The target is a DUF2283 domain-containing protein from Gimesia, or possibly one domain of it: MTNKKFHLQQHPGAAYLKLPDYPEKLAPGEIAIAKSVDIHSLIEDYDGPRLCLDFDQAGRPIGIEIVYSGDEYD

The starting antibody Fv, numbered sequentially along each chain, is: VH: QVQLKESGPGLVAPSQSLSITCTVSGFSDPYDSVNWIRQPPGKGLEWLGMIMYYGGTFYNSALKSRLSITKDNSKSQVFLKMNSLQTDDTARYYCARSNIRIPVDTGFKYWGQGTLVTVSA VL: DIQMTQTTSSLSASLGDRVTISCRASHDIENNLNWYQQKPDGTLKLLIYYASNLQSGVPSRFSGSGSGTDYSLTISNLEQEDVATYFCQQLIGKSVTFGGGTKLEIK

Predicted starting complex, target first:
């Protein structure tokens, strides 16, 4: 088993930060995320990218979803 | 099951504008985005742009000046507008959904049938 | 922008054959590569996502491999229903880019 790492993956309009507990391998069609929490909604008047913290079945944080808003990221 | 269907004008004259509607039915993930793709006859696929669930838009840079993507969430519709049509804009136009929960599912899992738009005098 | 190249524009093979369709990216795309099947009637279907993950409902005779800039779709035990055009697609750049497609015919 190799050392677990942070890994940033970016696409048009969004990014995903894999945390060290993110599974290295998934079966075809398997979903690692059991629960997500919208961090950005916890802050009144938040003016940043939308942020979600993702958790696995055991309640460990495994990733951060980062969603850019508007065409300023085009 | 998620389904998408494009509705467009069929035939359009050069220099006019194209308007196509993508109607989405069935359950959808609130984190999905809708993409527009076209395919000229006998050629490959070209991504035009996308609209995010929050309304942000991203465009193919070569076409950005002619494109506008908007949506009406109350009708589950996404709209593509393209200005200043020329004959080489003749293509089959598709809408497709992608998931922004990266890296869960990065592919365009759901596609419409596509609608043919012919640009001809 | 990242360019995607499928150098083979068409293939002809026999039922039961194994074929491999290649796709090359102009830059490292870190496995952010999907494969699509387009049937002759124009309908599109996702086959493979993230280079090697088989989409639900896709037959296991389809597989994806590769890394960095070089990727492949392999179809084992060809069936008549596999007559289609196959496209690769990258998603790590500023835009989404497709390869030119590879048309598969069965004799």
């Amino acid at each position: 088993m190799t050392n677990k790492k942070f890994h940033l993956q970016q696409h048009p309009g969004a990014a995903y930060l894999k945390l060290p507990d993110y599974p290295e391998k998934l079966a075809p069609g398997e979903i690692a995320i059991a629960k997500s929490v919208d961090i950005h909604s916890l802050i009144e008047d938040y003016d940043g990218p939308r942020l979600c913290l993702d958790f696995d079945q055991a309640g460990r944080p495994i990733g951060i979803e980062i969603v850019y808003s508007g065409d300023e990221y085009d | 099951q998620v389904q998408l269907k494009e509705s467009g004008p069929g035939l359009v004259a050069p220099s006019q504008s194209l308007s196509i509607t993508c109607t989405v039915s069935g359950f959808s993930d609130p984190y999905d985005s809708v993409n527009w793709i076209r395919q000229p006859p006998g050629k490959g696929l070209e991504w035009l742009g996308m609209i995010m669930y929050y309304g942000g838009t991203f465009y193919n840079s070569a076409l950005k000046s002619r494109l506008s993507i908007t949506k009406d969430n109350s009708k589950s519709q996404v709209f593509l507008k393209m200005n200043s049509l020329q004959t080489d804009d003749t293509a089959r136009y598709y809408c497709a959904r992608s998931n922004i929960r990266i890296p869960v599912d990065t592919g365009f899992k759901y596609w419409g049938q596509g609608t043919l738009v012919t640009v001809s005098a | 922008d990242i360019q995607m190249t499928q150098t083979t524009s068409s293939l002809s093979a026999s039922l039961g054959d194994r074929v491999t369709i290649s796709c090359r990216a102009s830059h490292d795309i870190e496995n952010n590569l999907n494969w699509y099947q387009q049937k002759p009637d124009g309908t599109l279907k996702l086959l493979i996502y993230y280079a090697s993950n088989l989409q639900s409902g896709v037959p296991s005779r389809f597989s994806g491999s590769g890394s960095g800039t070089d990727y492949s779709l392999t179809i084992s035990n060809l069936e008549q229903e596999d007559v289609a055009t196959y496209f690769c697609q990258q998603l790590i750049g500023k835009s989404v880019t497709f390869g030119g497609g590879t048309k598969l015919e069965i004799k």

All structures and effects described here are predicted by computation rather than measured.

## Mutant 1: two positions in CDR-H3

With heavy-chain R101→F + P103→F, computed binding goes down. The replacements trade a positive charge and a backbone-restraining proline for aromatic rings. Neither the starting design nor the mutant is placed reliably on the target, so contacts cannot explain the result. The starting design remains the incumbent.

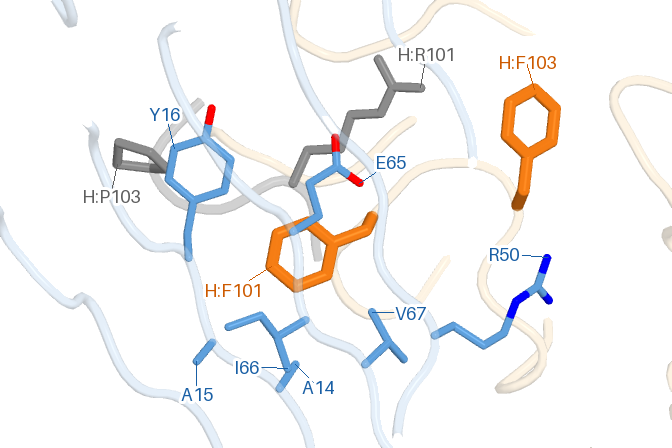
Heavy-chain R101→F + P103→F near target Y16, R50 and E65, with old side chains gray, new ones orange and target residues blue. Here and below, any dashes link polar atoms that lie close in one sampled model; a bond that most other predictions lack is treated as absent in the text.

## Mutant 2: CDR-H2 and CDR-H3

Heavy-chain Y54→D + S98→H sends computed binding up, and the mutant becomes the incumbent. The model now settles on a binding pose, in which heavy-chain D54 hydrogen-bonds to target S69, while H98 has no consistent partner. A small acid may suit this polar site better than tyrosine, but the two effects cannot be separated.

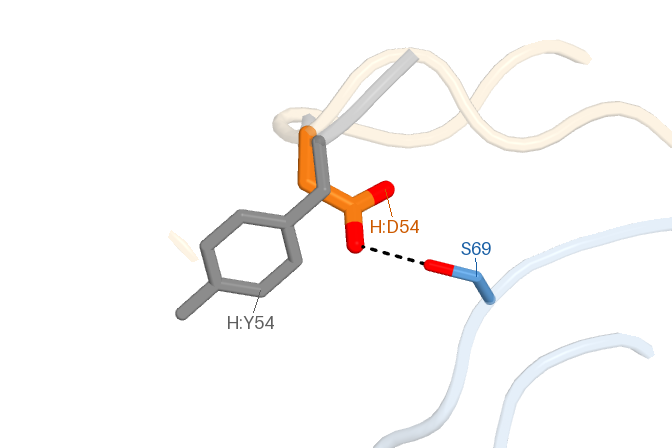
Heavy-chain Y54→D beside target S69, with the old binder laid onto the new pose.

## Mutant 3: CDR-H1 and CDR-L1

Computed binding goes down for heavy-chain P30→L + light-chain N32→F. P30 rests against target R50, which leucine only grazes. Light-chain N32 hydrogen-bonds to target H11, whereas phenylalanine can only pack against it and Q9. Heavy-chain I102 also loses target H11, A14 and A15. Either replacement could be responsible, and neither is kept.

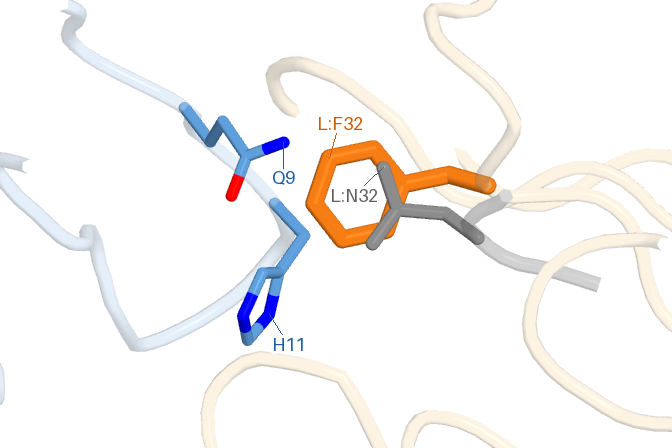
Light-chain N32→F beside target Q9 and H11.

## Mutant 4: a lysine in CDR-L3

Light-chain K94→R takes computed binding far down. In the incumbent, the lysine forms a salt bridge with target D74 and a hydrogen bond to the backbone of Y73; the mutant has no dependable pose. Since the charge is preserved, arginine's broader tip may be the difficulty, although no contacts are available to confirm this. Lysine stays.

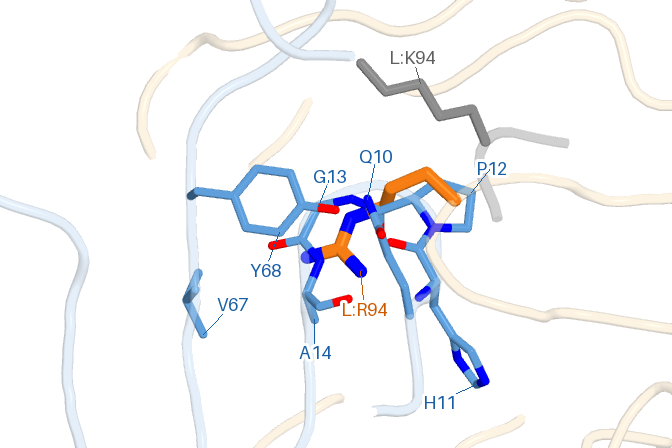
Light-chain K94→R near target H11, P12, G13 and Y68, with the mutant laid onto the earlier pose.

## Mutant 5: CDR-H2 and CDR-L1

When heavy-chain T57→K + light-chain N32→F are combined, computed binding goes down. Threonine only brushes target G70, and lysine does little more with G70 and D71. Light-chain F32 again forfeits the hydrogen bond to target H11, while heavy-chain M52 and F58 lose target G13 and P12, respectively. Phenylalanine, shared with mutant 3, is the likelier cause, though it is not tested alone. The incumbent stands.

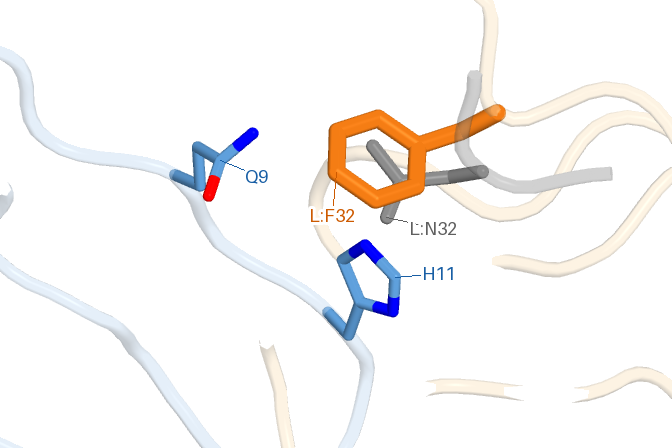
Light-chain N32→F with target Q9 and H11.

## Mutant 6: CDR-L2 and CDR-L3

Light-chain Y50→I + L91→A moves computed binding up, giving a new incumbent. Position 50 exchanges a hydrogen bond to target Q9 for packing against it, and position 91 moves from target H11 to P12. The pose shifts: heavy-chain Y31 and F58 give up contacts, but heavy-chain M52 reaches target P12, and Y53 hydrogen-bonds to E65 and packs against V67. Together, the smaller side chains plausibly let the target settle differently between the chains.

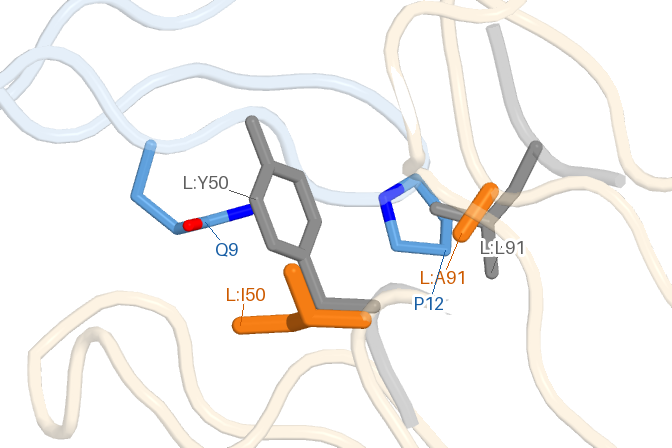
Light-chain Y50→I + L91→A beside target Q9 and P12, with the old binder laid onto the new pose.

## Mutant 7: a methionine in CDR-H2

After heavy-chain M52→N, computed binding goes down sharply. Methionine covers target P12 and G13, whereas the shorter, polar asparagine offers a hydrogen bond to the G13 backbone. Heavy-chain G55 and T57 also lose backbone bonds to target D74 and E72. Nonpolar cover for the proline appears to be worth more than the new bond, and methionine is retained.

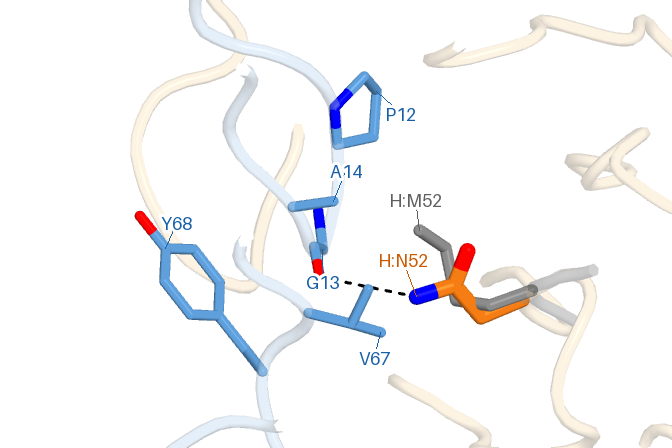
Heavy-chain M52→N beside target P12 and G13.

## Mutant 8: an aspartate in CDR-H2

Heavy-chain D54→S brings computed binding down by a wide margin. In the incumbent's pose, this aspartate forms a salt bridge with target R50; neutral serine finds no lasting contact. The pose shifts, and heavy-chain G55 and T57 lose hydrogen bonds to the target's C-terminal tail. The charge pair probably anchors the loop, and aspartate stays.

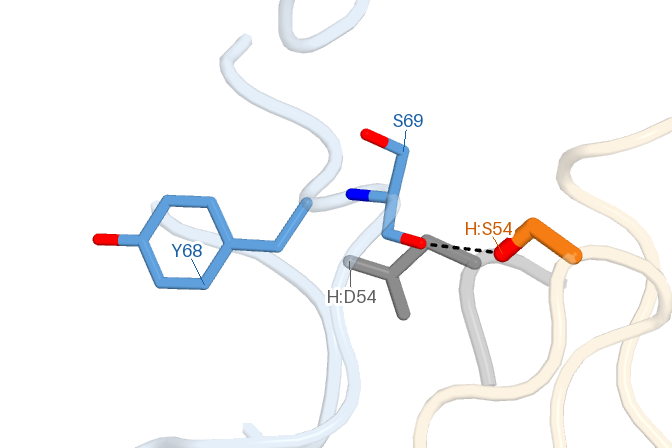
Heavy-chain D54→S near target Y68 and S69, with the old binder laid onto the new pose.

## Mutant 9: two isoleucines in CDR-H3

For heavy-chain I100→L + I102→S, computed binding goes down steeply. I100 fits against target H11, A14 and E65, which leucine merely skims. I102 packs against target I31, whereas serine instead makes a backbone hydrogen bond to H11. Heavy-chain M52 also loses target P12. Poorer nonpolar fit at either position could explain the decline, and both isoleucines remain.

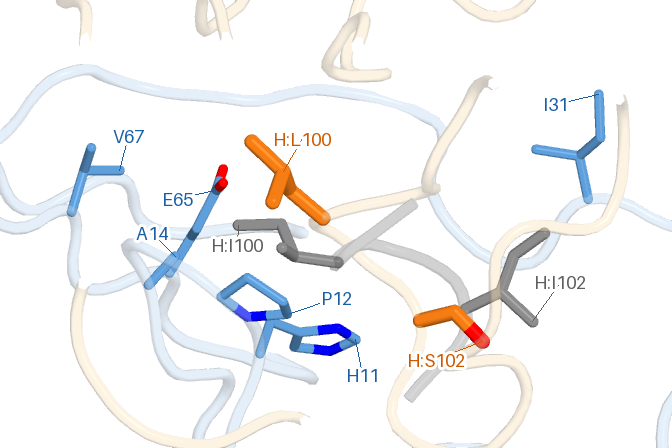
Heavy-chain I100→L + I102→S among target H11, A14, I31 and E65.

## Mutant 10: rings in CDR-H2 and CDR-H3

Heavy-chain Y53→H + H98→Y drives computed binding far down. Histidine at 53 preserves the hydrogen bond to target E65 but loses the packing on V67. Tyrosine at 98 lies against target H11 and P12, without histidine's bond to the P12 backbone. Each ring seems sized for its original site, although their contributions are unresolved. The incumbent is unchanged.

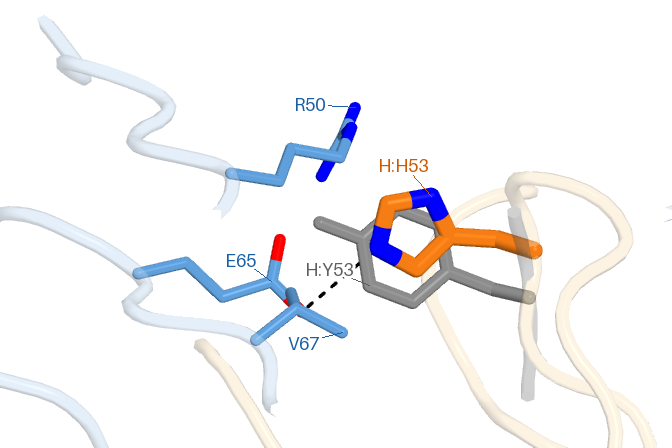
Heavy-chain Y53→H beside target R50, E65 and V67.

## Mutant 11: a glycine in CDR-L3

Computed binding goes down with light-chain G93→T. Glycine forms a backbone-to-backbone hydrogen bond with target G13, while threonine makes only glancing contact with H11, P12 and G13. A branched side chain probably hinders the close approach or conformation this bond needs, so the incumbent keeps its glycine.

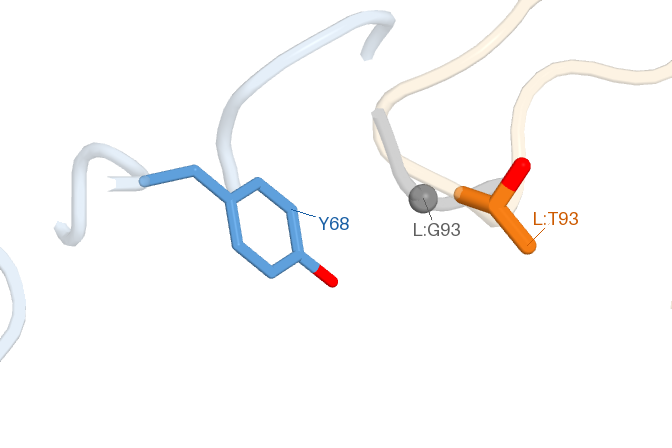
Light-chain G93→T near target Y68.

## Mutant 12: a glycine in CDR-H2

Heavy-chain G56→F pushes computed binding down substantially. Glycine lies in light contact with target G70, E72 and Y73. Phenylalanine adds packing on S69 and G70, but heavy-chain M52 loses target P12. The ring may distort a loop that relies on glycine's flexibility, and it is not adopted.

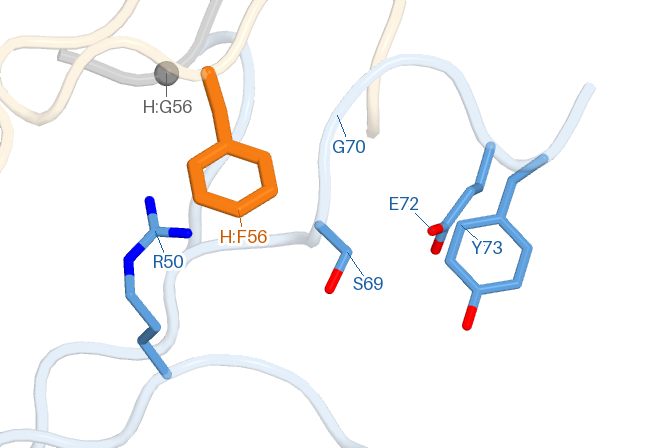
Heavy-chain G56→F beside target S69, G70, E72 and Y73.

## Mutant 13: CDR-H3 and CDR-L2

With heavy-chain T106→I + light-chain I50→Y, computed binding goes a long way down. Both incumbent residues pack against target Q9, and neither successor holds any stable contact. Heavy-chain bonds to target D74 and the packing of M52 on P12 also disappear. Restoring tyrosine may partly undo mutant 6, but position 106 could contribute equally. Both replacements are discarded.

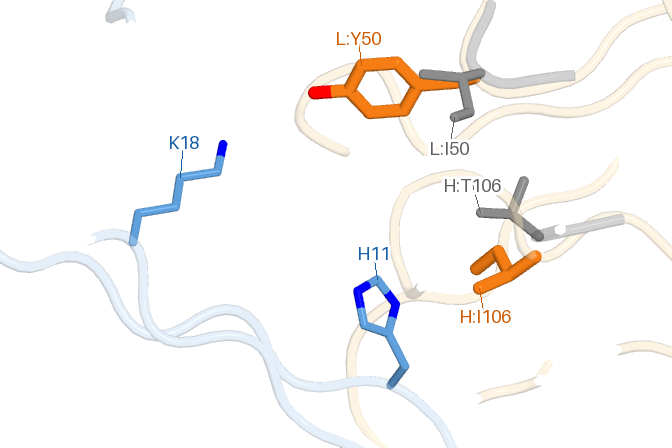
Heavy-chain T106→I + light-chain I50→Y near target H11 and K18, with the old binder laid onto the new pose.

## Mutant 14: a threonine in CDR-H2

Heavy-chain T57→K makes computed binding go up, and this mutant becomes the incumbent. Lysine preserves threonine's backbone pairing with target D71 and E72 and adds salt bridges to E72 and D74. Heavy-chain Y59 gains contacts with target D71 and E72, although heavy-chain G55 and K71 lose bonds to D74. The same replacement accompanies a decline in mutant 5, but there it has a partner replacement and an earlier pose. Here its charge can reach the acidic tail, which probably explains the gain.

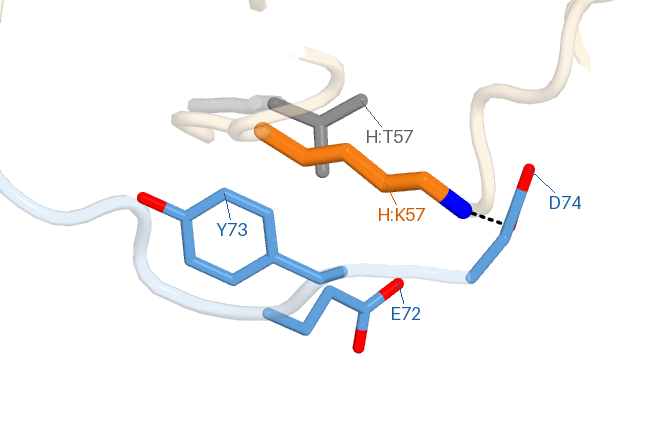
Heavy-chain T57→K beside target E72, Y73 and D74.

## Mutant 15: CDR-H2 and CDR-H3

Under heavy-chain F58→Y + N99→S, computed binding goes down heavily. Tyrosine retains the packing on target Y68, S69 and G70 and adds hydrogen bonds to their stretch of backbone. Serine makes a backbone bond to target H11, which asparagine scarcely contacts. However, heavy-chain D54 loses its salt bridge to target R50, M52 loses P12, and P103 loses its bond to H11. These losses apparently outweigh the gains, and neither replacement is kept.

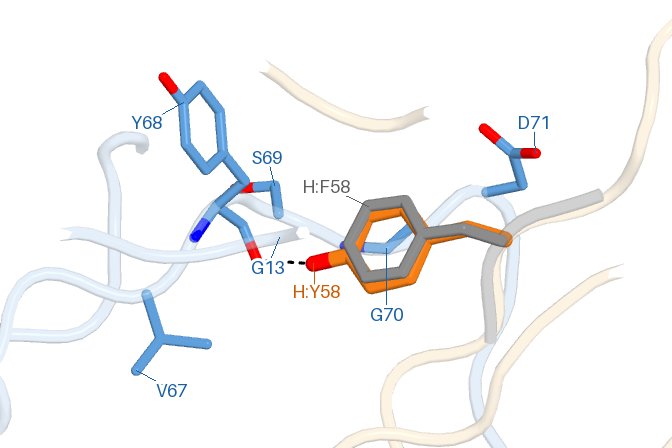
Heavy-chain F58→Y beside target Y68, S69 and G70.

## What the target asks of a binder

The best design is mutant 14, whose computed binding is far above that of the start and whose interface is confidently predicted. It carries heavy-chain Y54→D + T57→K + S98→H and light-chain Y50→I + L91→A.

Its sequence is: VH: QVQLKESGPGLVAPSQSLSITCTVSGFSDPYDSVNWIRQPPGKGLEWLGMIMYDGGKFYNSALKSRLSITKDNSKSQVFLKMNSLQTDDTARYYCARHNIRIPVDTGFKYWGQGTLVTVSA VL: DIQMTQTTSSLSASLGDRVTISCRASHDIENNLNWYQQKPDGTLKLLIYIASNLQSGVPSRFSGSGSGTDYSLTISNLEQEDVATYFCQQAIGKSVTFGGGTKLEIK

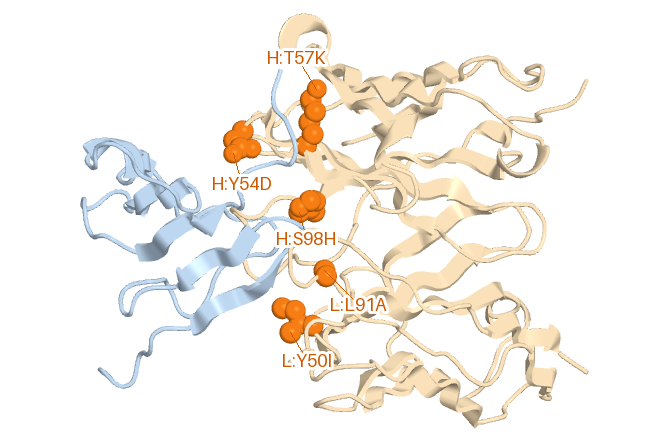
The whole final complex, with the target pale blue, the binder pale orange and side chains that differ from the start as orange spheres.

The predictions favor a close, largely nonpolar enclosure for target P12, supplied by heavy-chain M50, M52, H98 and F108 and light-chain A91 and V96. Light-chain G93 pairs with the backbone of target G13. Nearby, heavy-chain I100 fits against target H11 and A14, P103 rests on Y16, K18 and Y22, and heavy-chain T106 and light-chain I50 and N32 meet target Q9.

Around this core, they favor complementary charges: an acid at heavy-chain 54 for target R50, lysine at heavy-chain 57 for target E72 and D74, heavy-chain K64 for target D71, and heavy-chain R101 for target D54 and E65. Heavy-chain Y53 spans target E65 and V67, while heavy-chain F58 lies along target Y68 to G70.

The predictions disfavor shortening heavy-chain M52 to a polar residue, neutralizing heavy-chain D54, or adding bulk at heavy-chain G56 or light-chain G93. Even light-chain K94→R is costly in the earlier pose. Above all, they argue against buying new hydrogen bonds at the expense of the packing on target P12 or the salt bridge to target R50.